# Side-chain swaps in a minibinder against an archaeal Gins51 domain

A leucine on a strand of the target, an archaeal Gins51 C-terminal domain-containing protein, serves the starting design twice: its backbone pairs with a binder strand, while the binder's first helix packs against it.

Target sequence: MLSYNDLYETLRKEKYSDQLQQLTKSFILDVGEYFREKKEGFEMTGDMFSDSVLRAKKQFENSKAIFRELMLRRKKKILNLVFVAAETGIMKRDFSNMLDFEKELFEELVKAVEEGDGKMRDMMEGVSEKDEDINRMIVTNEEVEEIVDMNGNSVGPFKKGELVNLDSKVAEILVSSGKAKFIDV

Starting minibinder, 69 residues: SRRREEAERFLRAAEEIIRAEAQDEEFKENILRSVRRKVEEAGGNWQLNLDVDPKTGEVLAYRVRSSRQ

The two are predicted to dock like this:
């Protein structure tokens, strides 16, 4: 059974870390049960002006404020993760620490941000096409240091296991040296 | 066209790698959706990196980057 101290400590962990904190899968249900039981407890008392009832009501209001702050702080972190995911990607830990409804919100928001970014990119590129002929796809077998291609452009560095679409001449060099292999389709 | 054909080949290769490396189904699907959206929208050269825990083989993070020219 979730307690007032459990709720307080949950907020404290969330407040003092930049990382989205793990919650139990049943957290929202547990908080709902906590609120129901506390409210029923002081509402069933015959003396509504007793000091004990007034203290119980105050603790109940404080616990609601703690929960609201907790969920707000989590939402802010999730919004930041949306930005990062739309740009590049995120860690499994951060995704896994989201509650199920938070994951659903996250996915919807990432999609929306990416769609918006795509529209801006399309508007900027409407005048000319880039030359994309003569590329090959490779996967690196090991870390690959930065190298210079035939045109003097820098290529890499690449981490092990990276999927990259490169100029075919550079790709053949990396594959022939054993540092990568072509992706067959 | 050539861009579309190239993007489709990358997506197939990326999906194959992701399915082979990612163990958590929810995160796997998150990665797949992210890669698909980015590739379809970005065009040009791009890179996929999966950070894999060498002890467990589990995918701990992903990064998808596209270069514009």
């Amino acid at each position: 059974m979730l307690s007032y101290n459990d709720l307080y400590e949950t907020l404290r962990k969330e407040k003092y870390s930049d990382q989205l904190q793990q919650l139990t899968k049943s957290f929202i249900l547990d908080v709902g049960e906590y609120f129901r039981e506390k409210k029923e407890g002081f509402e069933m008392t015959g003396d509504m002006f007793s000091d004990s009832v007034l203290r119980a009501k105050k603790q109940f209001e404080n616990s609601k404020a703690i929960f609201r702050e907790l969920m707000l702080r989590r939402k802010k972190k999730i919004l930041n993760l949306v930005f990062v995911a739309a740009e590049t990607g995120i860690m499994k830990r951060d995704f896994s620490n989201m509650l199920d409804f938070e994951k659903e919100l996250f996915e919807e928001l990432v999609k929306a941000v990416e769609e918006g970014d795509g529209k801006m990119r399309d508007m900027m590129e409407g005048v000319s096409e880039k030359d994309e002929d003569i590329n090959r796809m490779i996967v690196t077998n090991e870390e690959v240091e930065e190298i210079v291609d035939m045109n003097g452009n820098s290529v890499g560095p690449f981490k092990k296991g990276e999927l990259v679409n490169l100029d075919s001449k550079v790709a053949e060099i990396l594959v022939s040296s054993g540092k990568a292999k072509f992706i067959d389709v | 066209s050539r861009r579309r054909e190239e993007a489709e080949r990358f997506l197939r290769a990326a999906e194959e790698i992701i399915r082979a490396e990612a163990q958590d189904e929810e995160f796997k699907e998150n990665i797949l959706r992210s890669v698909r959206r980015k590739v379809e929208e970005a065009g040009g050269n791009w890179q996929l990196n999966l950070d894999v825990d060498p002890k467990t083989g589990e995918v701990l993070a992903y990064r998808v980057r596209s270069s514009r020219q």

All structures and binding effects described here come from computation, not experiment. Each trial is compared with the reference, the best design so far, and all swaps are in the binder.

## Trial 1: Positions 37 and 38

Helix 2 receives R to K at position 37 and K to R at position 38. Both original residues form salt bridges with target E114, and K38 also hydrogen-bonds to the backbone of target A85.

The variant scores far below the reference and is discarded. No reliable pose emerges, but since charge is conserved, side-chain length or shape probably matters at one or both positions.

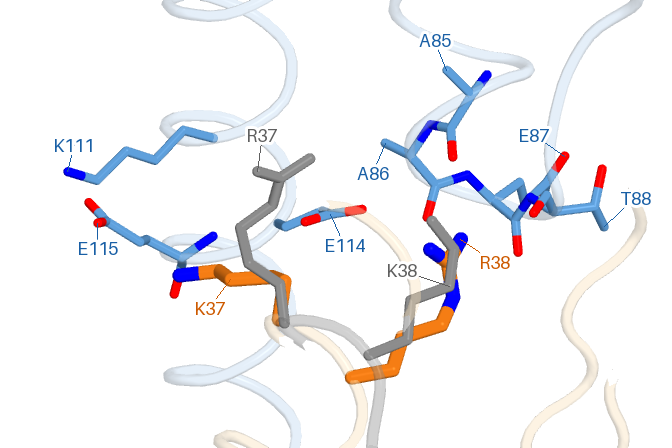
R to K at position 37 and K to R at position 38, overlaid on the earlier pose, with old side chains gray, new ones orange and target residues, including A85, A86 and E114, blue. In every panel, a dashed line is a polar contact in that particular model; the description keeps to bonds found in a majority of the models.

## Trial 2: Positions 13 and 48

The swaps are A to S at position 13 and L to I at position 48. A13, in helix 1, rests against target L163, the leucine whose backbone pairs with L48 in binder strand 1.

Computed binding goes down, and neither swap is kept. The binder's placement is uncertain, so contacts offer no explanation; a polar serine may suit this nonpolar patch poorly.

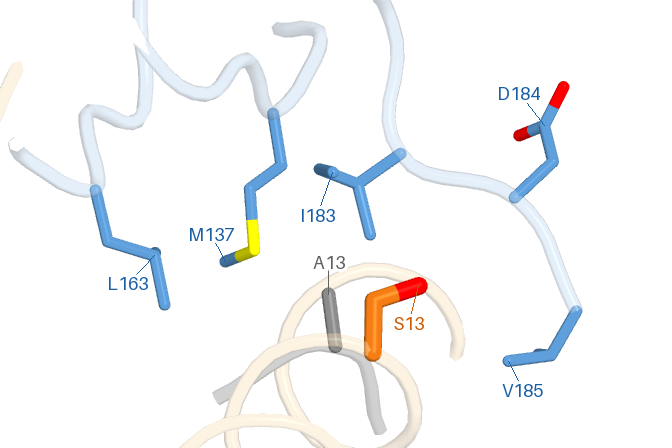
A to S at position 13, with target M137, L163 and I183.

## Trial 3: Positions 6 and 10

Helix 1 takes E to R at position 6 and F to L at position 10. E6 only grazes target N135 and N165, whereas F10 lies against target M137 and L163.

This pair scores below the reference and is dropped. R6 hydrogen-bonds to the backbone of target E132 and N135, but L10 reaches only M137, and binder A13 also loses target L163. The new polar contacts apparently do not replace the lost packing.

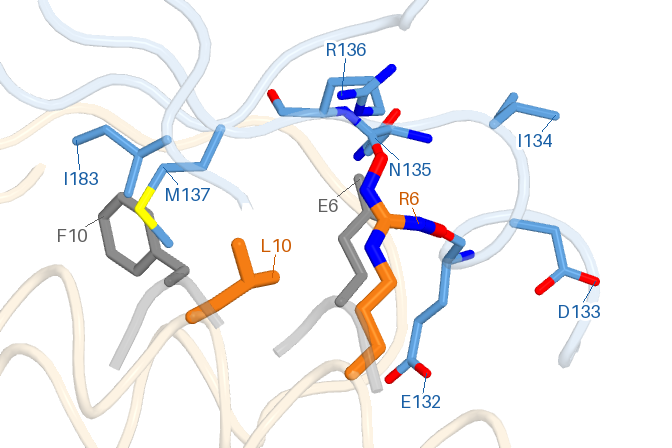
E to R at position 6 and F to L at position 10, with the old binder overlaid on the new pose beside target E132, N135 and M137.

## Trial 4: Positions 3 and 10

R to Y at position 3 accompanies F to L at position 10. R3, in helix 1, forms a salt bridge with target E132, and F10 covers target M137 and L163.

Computed binding goes down, leaving the reference unchanged. Y3 hardly reaches target E132, and L10 again misses target L163. Leucine may be too small here, although the lost salt bridge could also contribute.

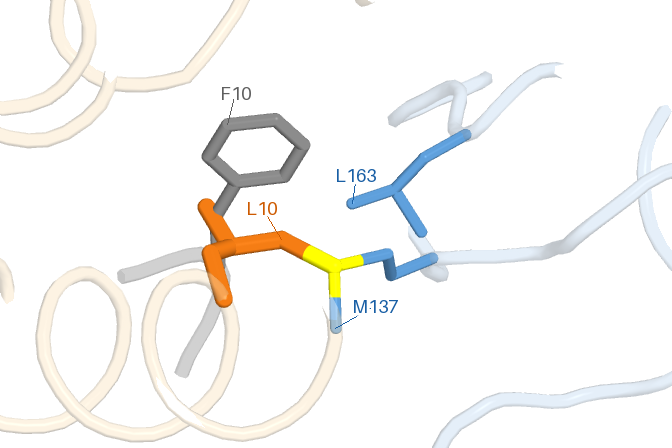
F to L at position 10, with target M137 and L163.

## Trial 5: Positions 3 and 27

This trial combines R to L at position 3 with F to V at position 27. R3 pairs with target E132, while F27, in helix 2, nestles against target M91, K92 and F95.

The design scores far below the reference and is set aside. It has no dependable pose, but valine plausibly cannot fill the space of the aromatic ring.

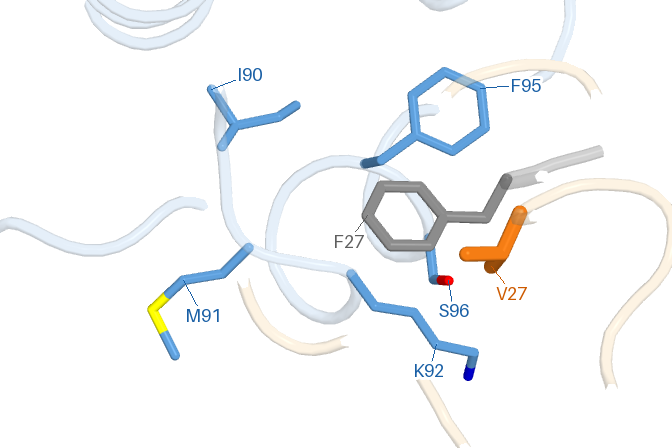
F to V at position 27, overlaid on the earlier pose, with target M91, K92 and F95.

## Trial 6: Positions 47 and 49

Strand 1 receives Q to Y at position 47 and N to S at position 49. Q47 touches target F158, E162 and V164, and N49 touches target E162.

Computed binding goes up, making this the new reference. Y47 lies against target F158 and V164, and S49 retains target E162. An aromatic ring probably suits those two nonpolar residues better than an amide does, though the swaps are not tested separately.

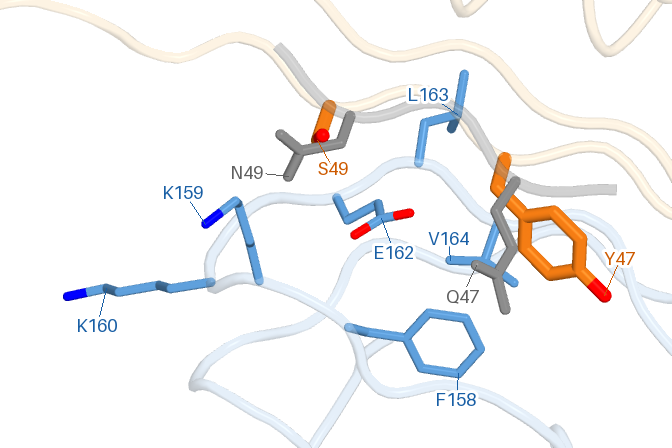
Q to Y at position 47 and N to S at position 49, with target F158, E162 and V164.

## Trial 7: Positions 42 and 68

Two loop residues change: A to I at position 42 and R to E at position 68. A42 brushes target R121 and D122, and in the current reference R68 forms salt bridges with target D122 and E125.

Computed binding goes down sharply, so both swaps are discarded. No pose can be trusted. Glutamate may be repelled by the two acidic residues, or isoleucine may crowd its loop.

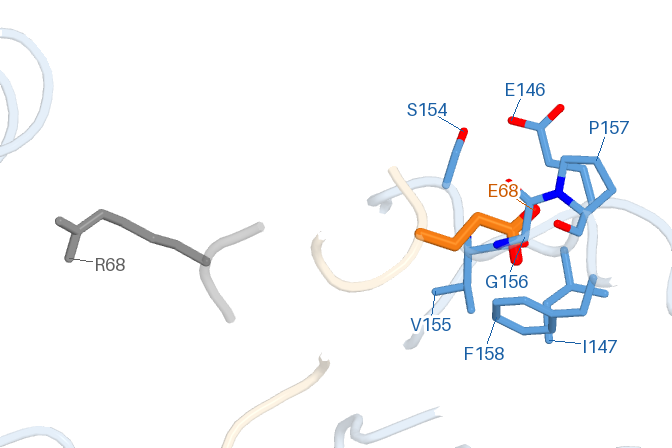
R to E at position 68, overlaid on the earlier pose, with target E146, S154 and P157.

## Trial 8: Positions 6 and 48

The swaps are E to Q at position 6 and L to F at position 48. E6 has marginal contact with target N135 and N165, and L48 pairs with target L163 through the backbone.

The variant scores above the reference and replaces it. Q6 remains peripheral, while F48 keeps the backbone hydrogen bond and adds packing against target L163. Binder F10 also gains target V164. Fuller nonpolar coverage of this strand is the likely reason, though removing the charge at position 6 may help.

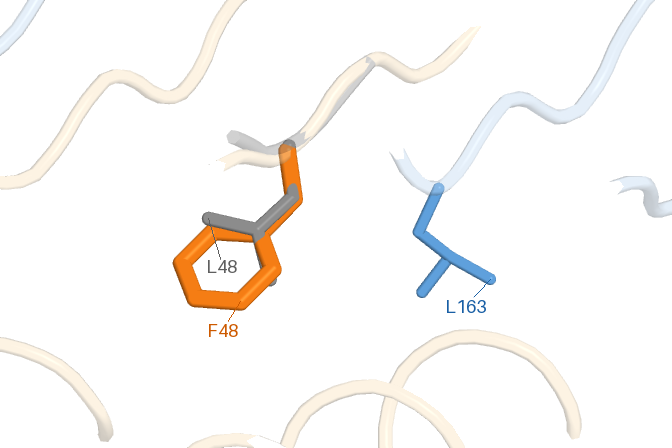
L to F at position 48, with target L163.

## Trial 9: Positions 6 and 10

Q to R at position 6 comes with F to L at position 10. Q6 skims target N135 and N165, while F10 now spans target M137, L163, V164 and N165.

The result scores far below the reference and is not kept. R6 scarcely meets target I134, and L10 has no persistent contact. All three variants with L10 lose ground, which suggests that the ring matters, although each carries a second swap.

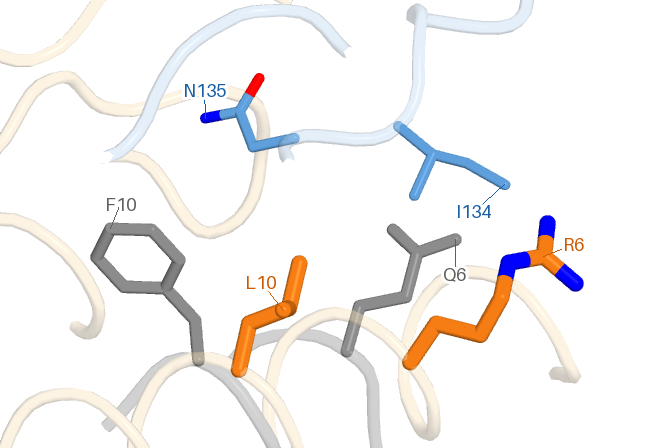
Q to R at position 6 and F to L at position 10, with the old binder overlaid on the new pose beside target I134 and N135.

## Trial 10: Positions 47 and 61

This trial pairs Y to M at position 47 with A to V at position 61. Y47 covers target F158 and V164, and A61, in strand 2, sits against target M91.

Computed binding goes down steeply, and the reference stands. Without a reliable pose, the loss of the flat ring and crowding near target M91 both remain possible causes.

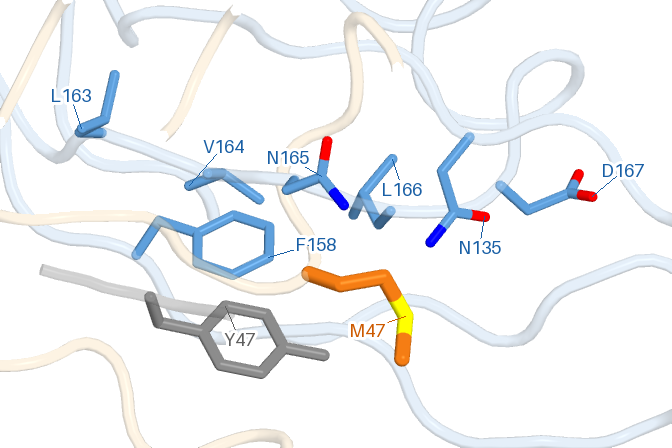
Y to M at position 47, overlaid on the earlier pose, with target F158, L163 and V164.

## Trial 11: Positions 30 and 41

Helix 2 takes N to L at position 30 and E to R at position 41. N30 touches target F95 and hydrogen-bonds to target E107. E41 forms a salt bridge with target R121 but lies near the like-charged target E114.

Scoring above the reference, this design becomes the new one. L30 packs against target F95 and E107, and R41 against target E115. Relief of charge repulsion and a nonpolar partner for target F95 may together outweigh the lost polar bonds.

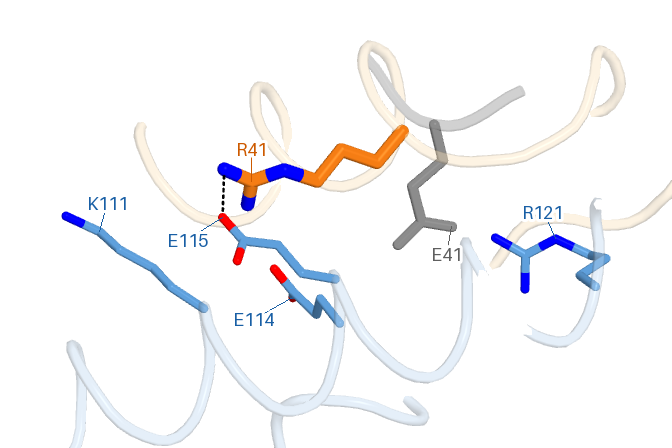
E to R at position 41, with target E114, E115 and R121.

## Trial 12: Positions 41 and 48

The swaps are R to E at position 41 and F to L at position 48, both restoring starting residues. R41 contacts target E115, and F48 both pairs with and packs against target L163.

Computed binding goes down, so R41 and F48 stay. E41 regains target R121 along with its closeness to target E114, and L48 keeps only the backbone bond. This fits the readings of trials 8 and 11 without separating the two effects.

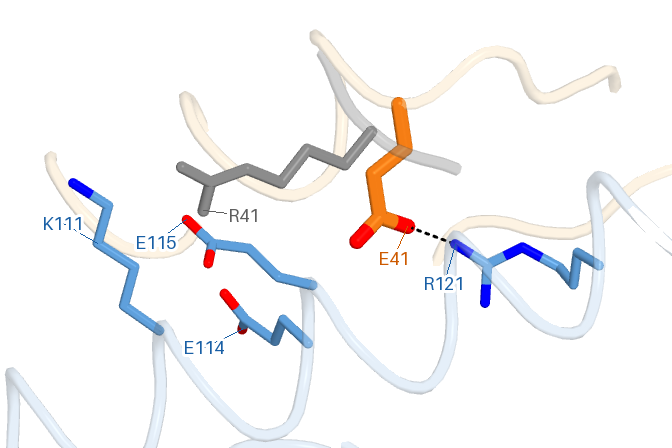
R to E at position 41, with target E114, E115 and R121.

## Trial 13: Positions 64 and 65

Strand 2 receives V to Q at position 64 and R to M at position 65. V64 shares a backbone hydrogen bond with target T88, while R65 leans on that residue and forms a salt bridge with target E162.

The variant scores below the reference and is dropped. Q64 preserves the backbone bond, but M65 makes no lasting contact, and binder F48 stops packing against target L163. The missing salt bridge probably contributes.

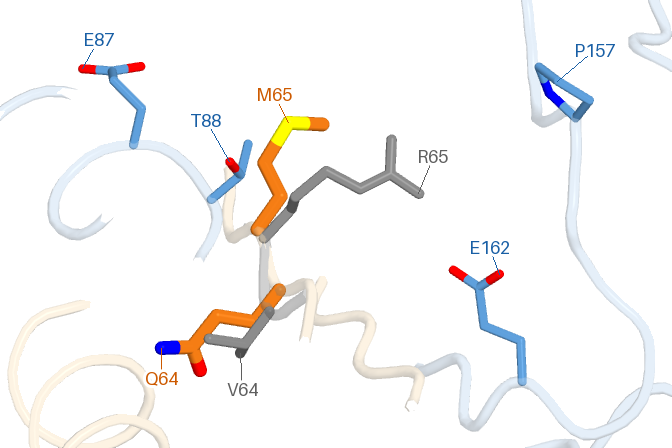
V to Q at position 64 and R to M at position 65, with target T88 and E162.

## Trial 14: Positions 38 and 58

K to M at position 38 is combined with E to V at position 58. K38 now hydrogen-bonds to the backbone of target A86, and E58, in a loop, forms a salt bridge with target K92.

Computed binding is essentially unchanged, and the reference is retained. Neither new side chain holds a target contact, while binder R9 gains target M137 and binder L30 gains target F106. The two polar contacts seem either dispensable or offset by the new packing.

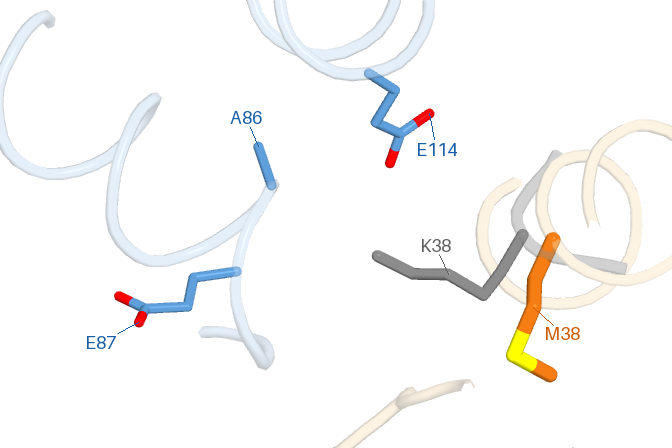
K to M at position 38, with target A86, E87 and E114.

## Trial 15: Positions 26 and 69

The swaps are E to W at position 26 and Q to H at position 69. E26, in helix 2, touches target F95 and forms a salt bridge with target K103, close to the acidic target D100. The terminal Q69 only grazes target N153 and D167.

This design scores below the reference and is not adopted. W26 lies against target K92, F95 and S96, and H69 against target N153, but binder F27 loses target M91 and F95. Tryptophan appears to displace its neighbour as well as removing a salt bridge.

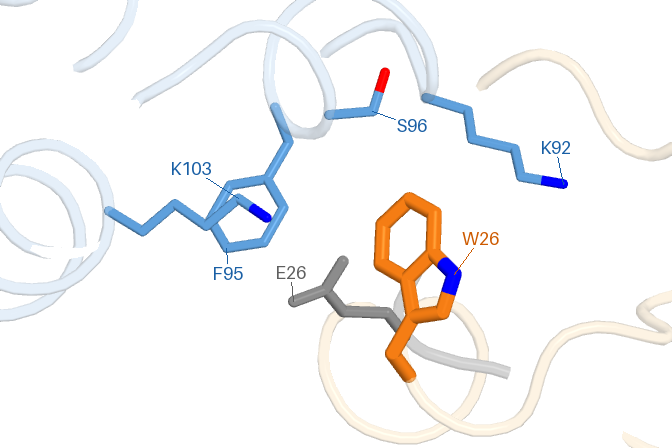
E to W at position 26, with target K92, F95, S96 and K103.

## The final design

The best design is that of trial 11: SRRREQAERFLRAAEEIIRAEAQDEEFKELILRSVRRKVERAGGNWYFSLDVDPKTGEVLAYRVRSSRQ

It scores far above the starting design and carries six new residues: Q6, L30, R41, Y47, F48 and S49.

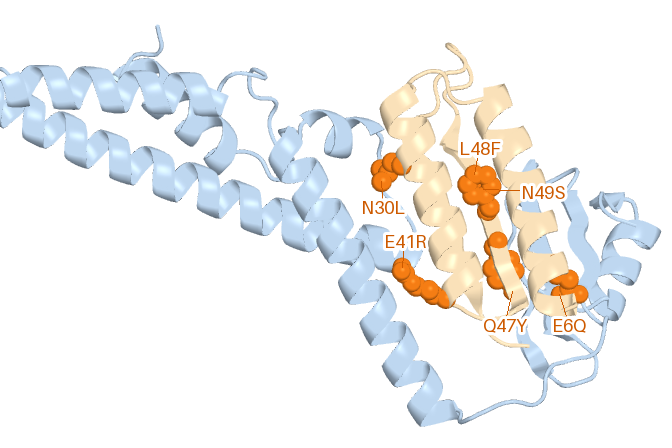
The final complex, with the target pale blue, the binder pale orange and side chains that differ from the start as orange spheres.

## What this target wants from a binder

The predictions favor two binder strands making backbone hydrogen bonds, one with target L163 and N165, the other with target T88, I90 and K92. Around them, they favor aromatic side chains: F10 and F48 at target L163, Y47 over target F158 and V164, and F27 against target M91 and F95. The preferred design also has L30 beside target F95 and small alanines at positions 13 and 61.

Toward the target's acidic residues, the predictions favor arginine: R37 and R41 near target E114 and E115, R65 at target E162, and R68 at target D122 and E125. Binder E26 complements target K103, while positions 38 and 58 tolerate the nonpolar pair tried.

Because swaps come in pairs, each individual preference is an inference. With that limit, the predictions argue against shrinking the aromatic residues, placing acidic side chains at positions 41 or 68, and adding bulk beside binder F27.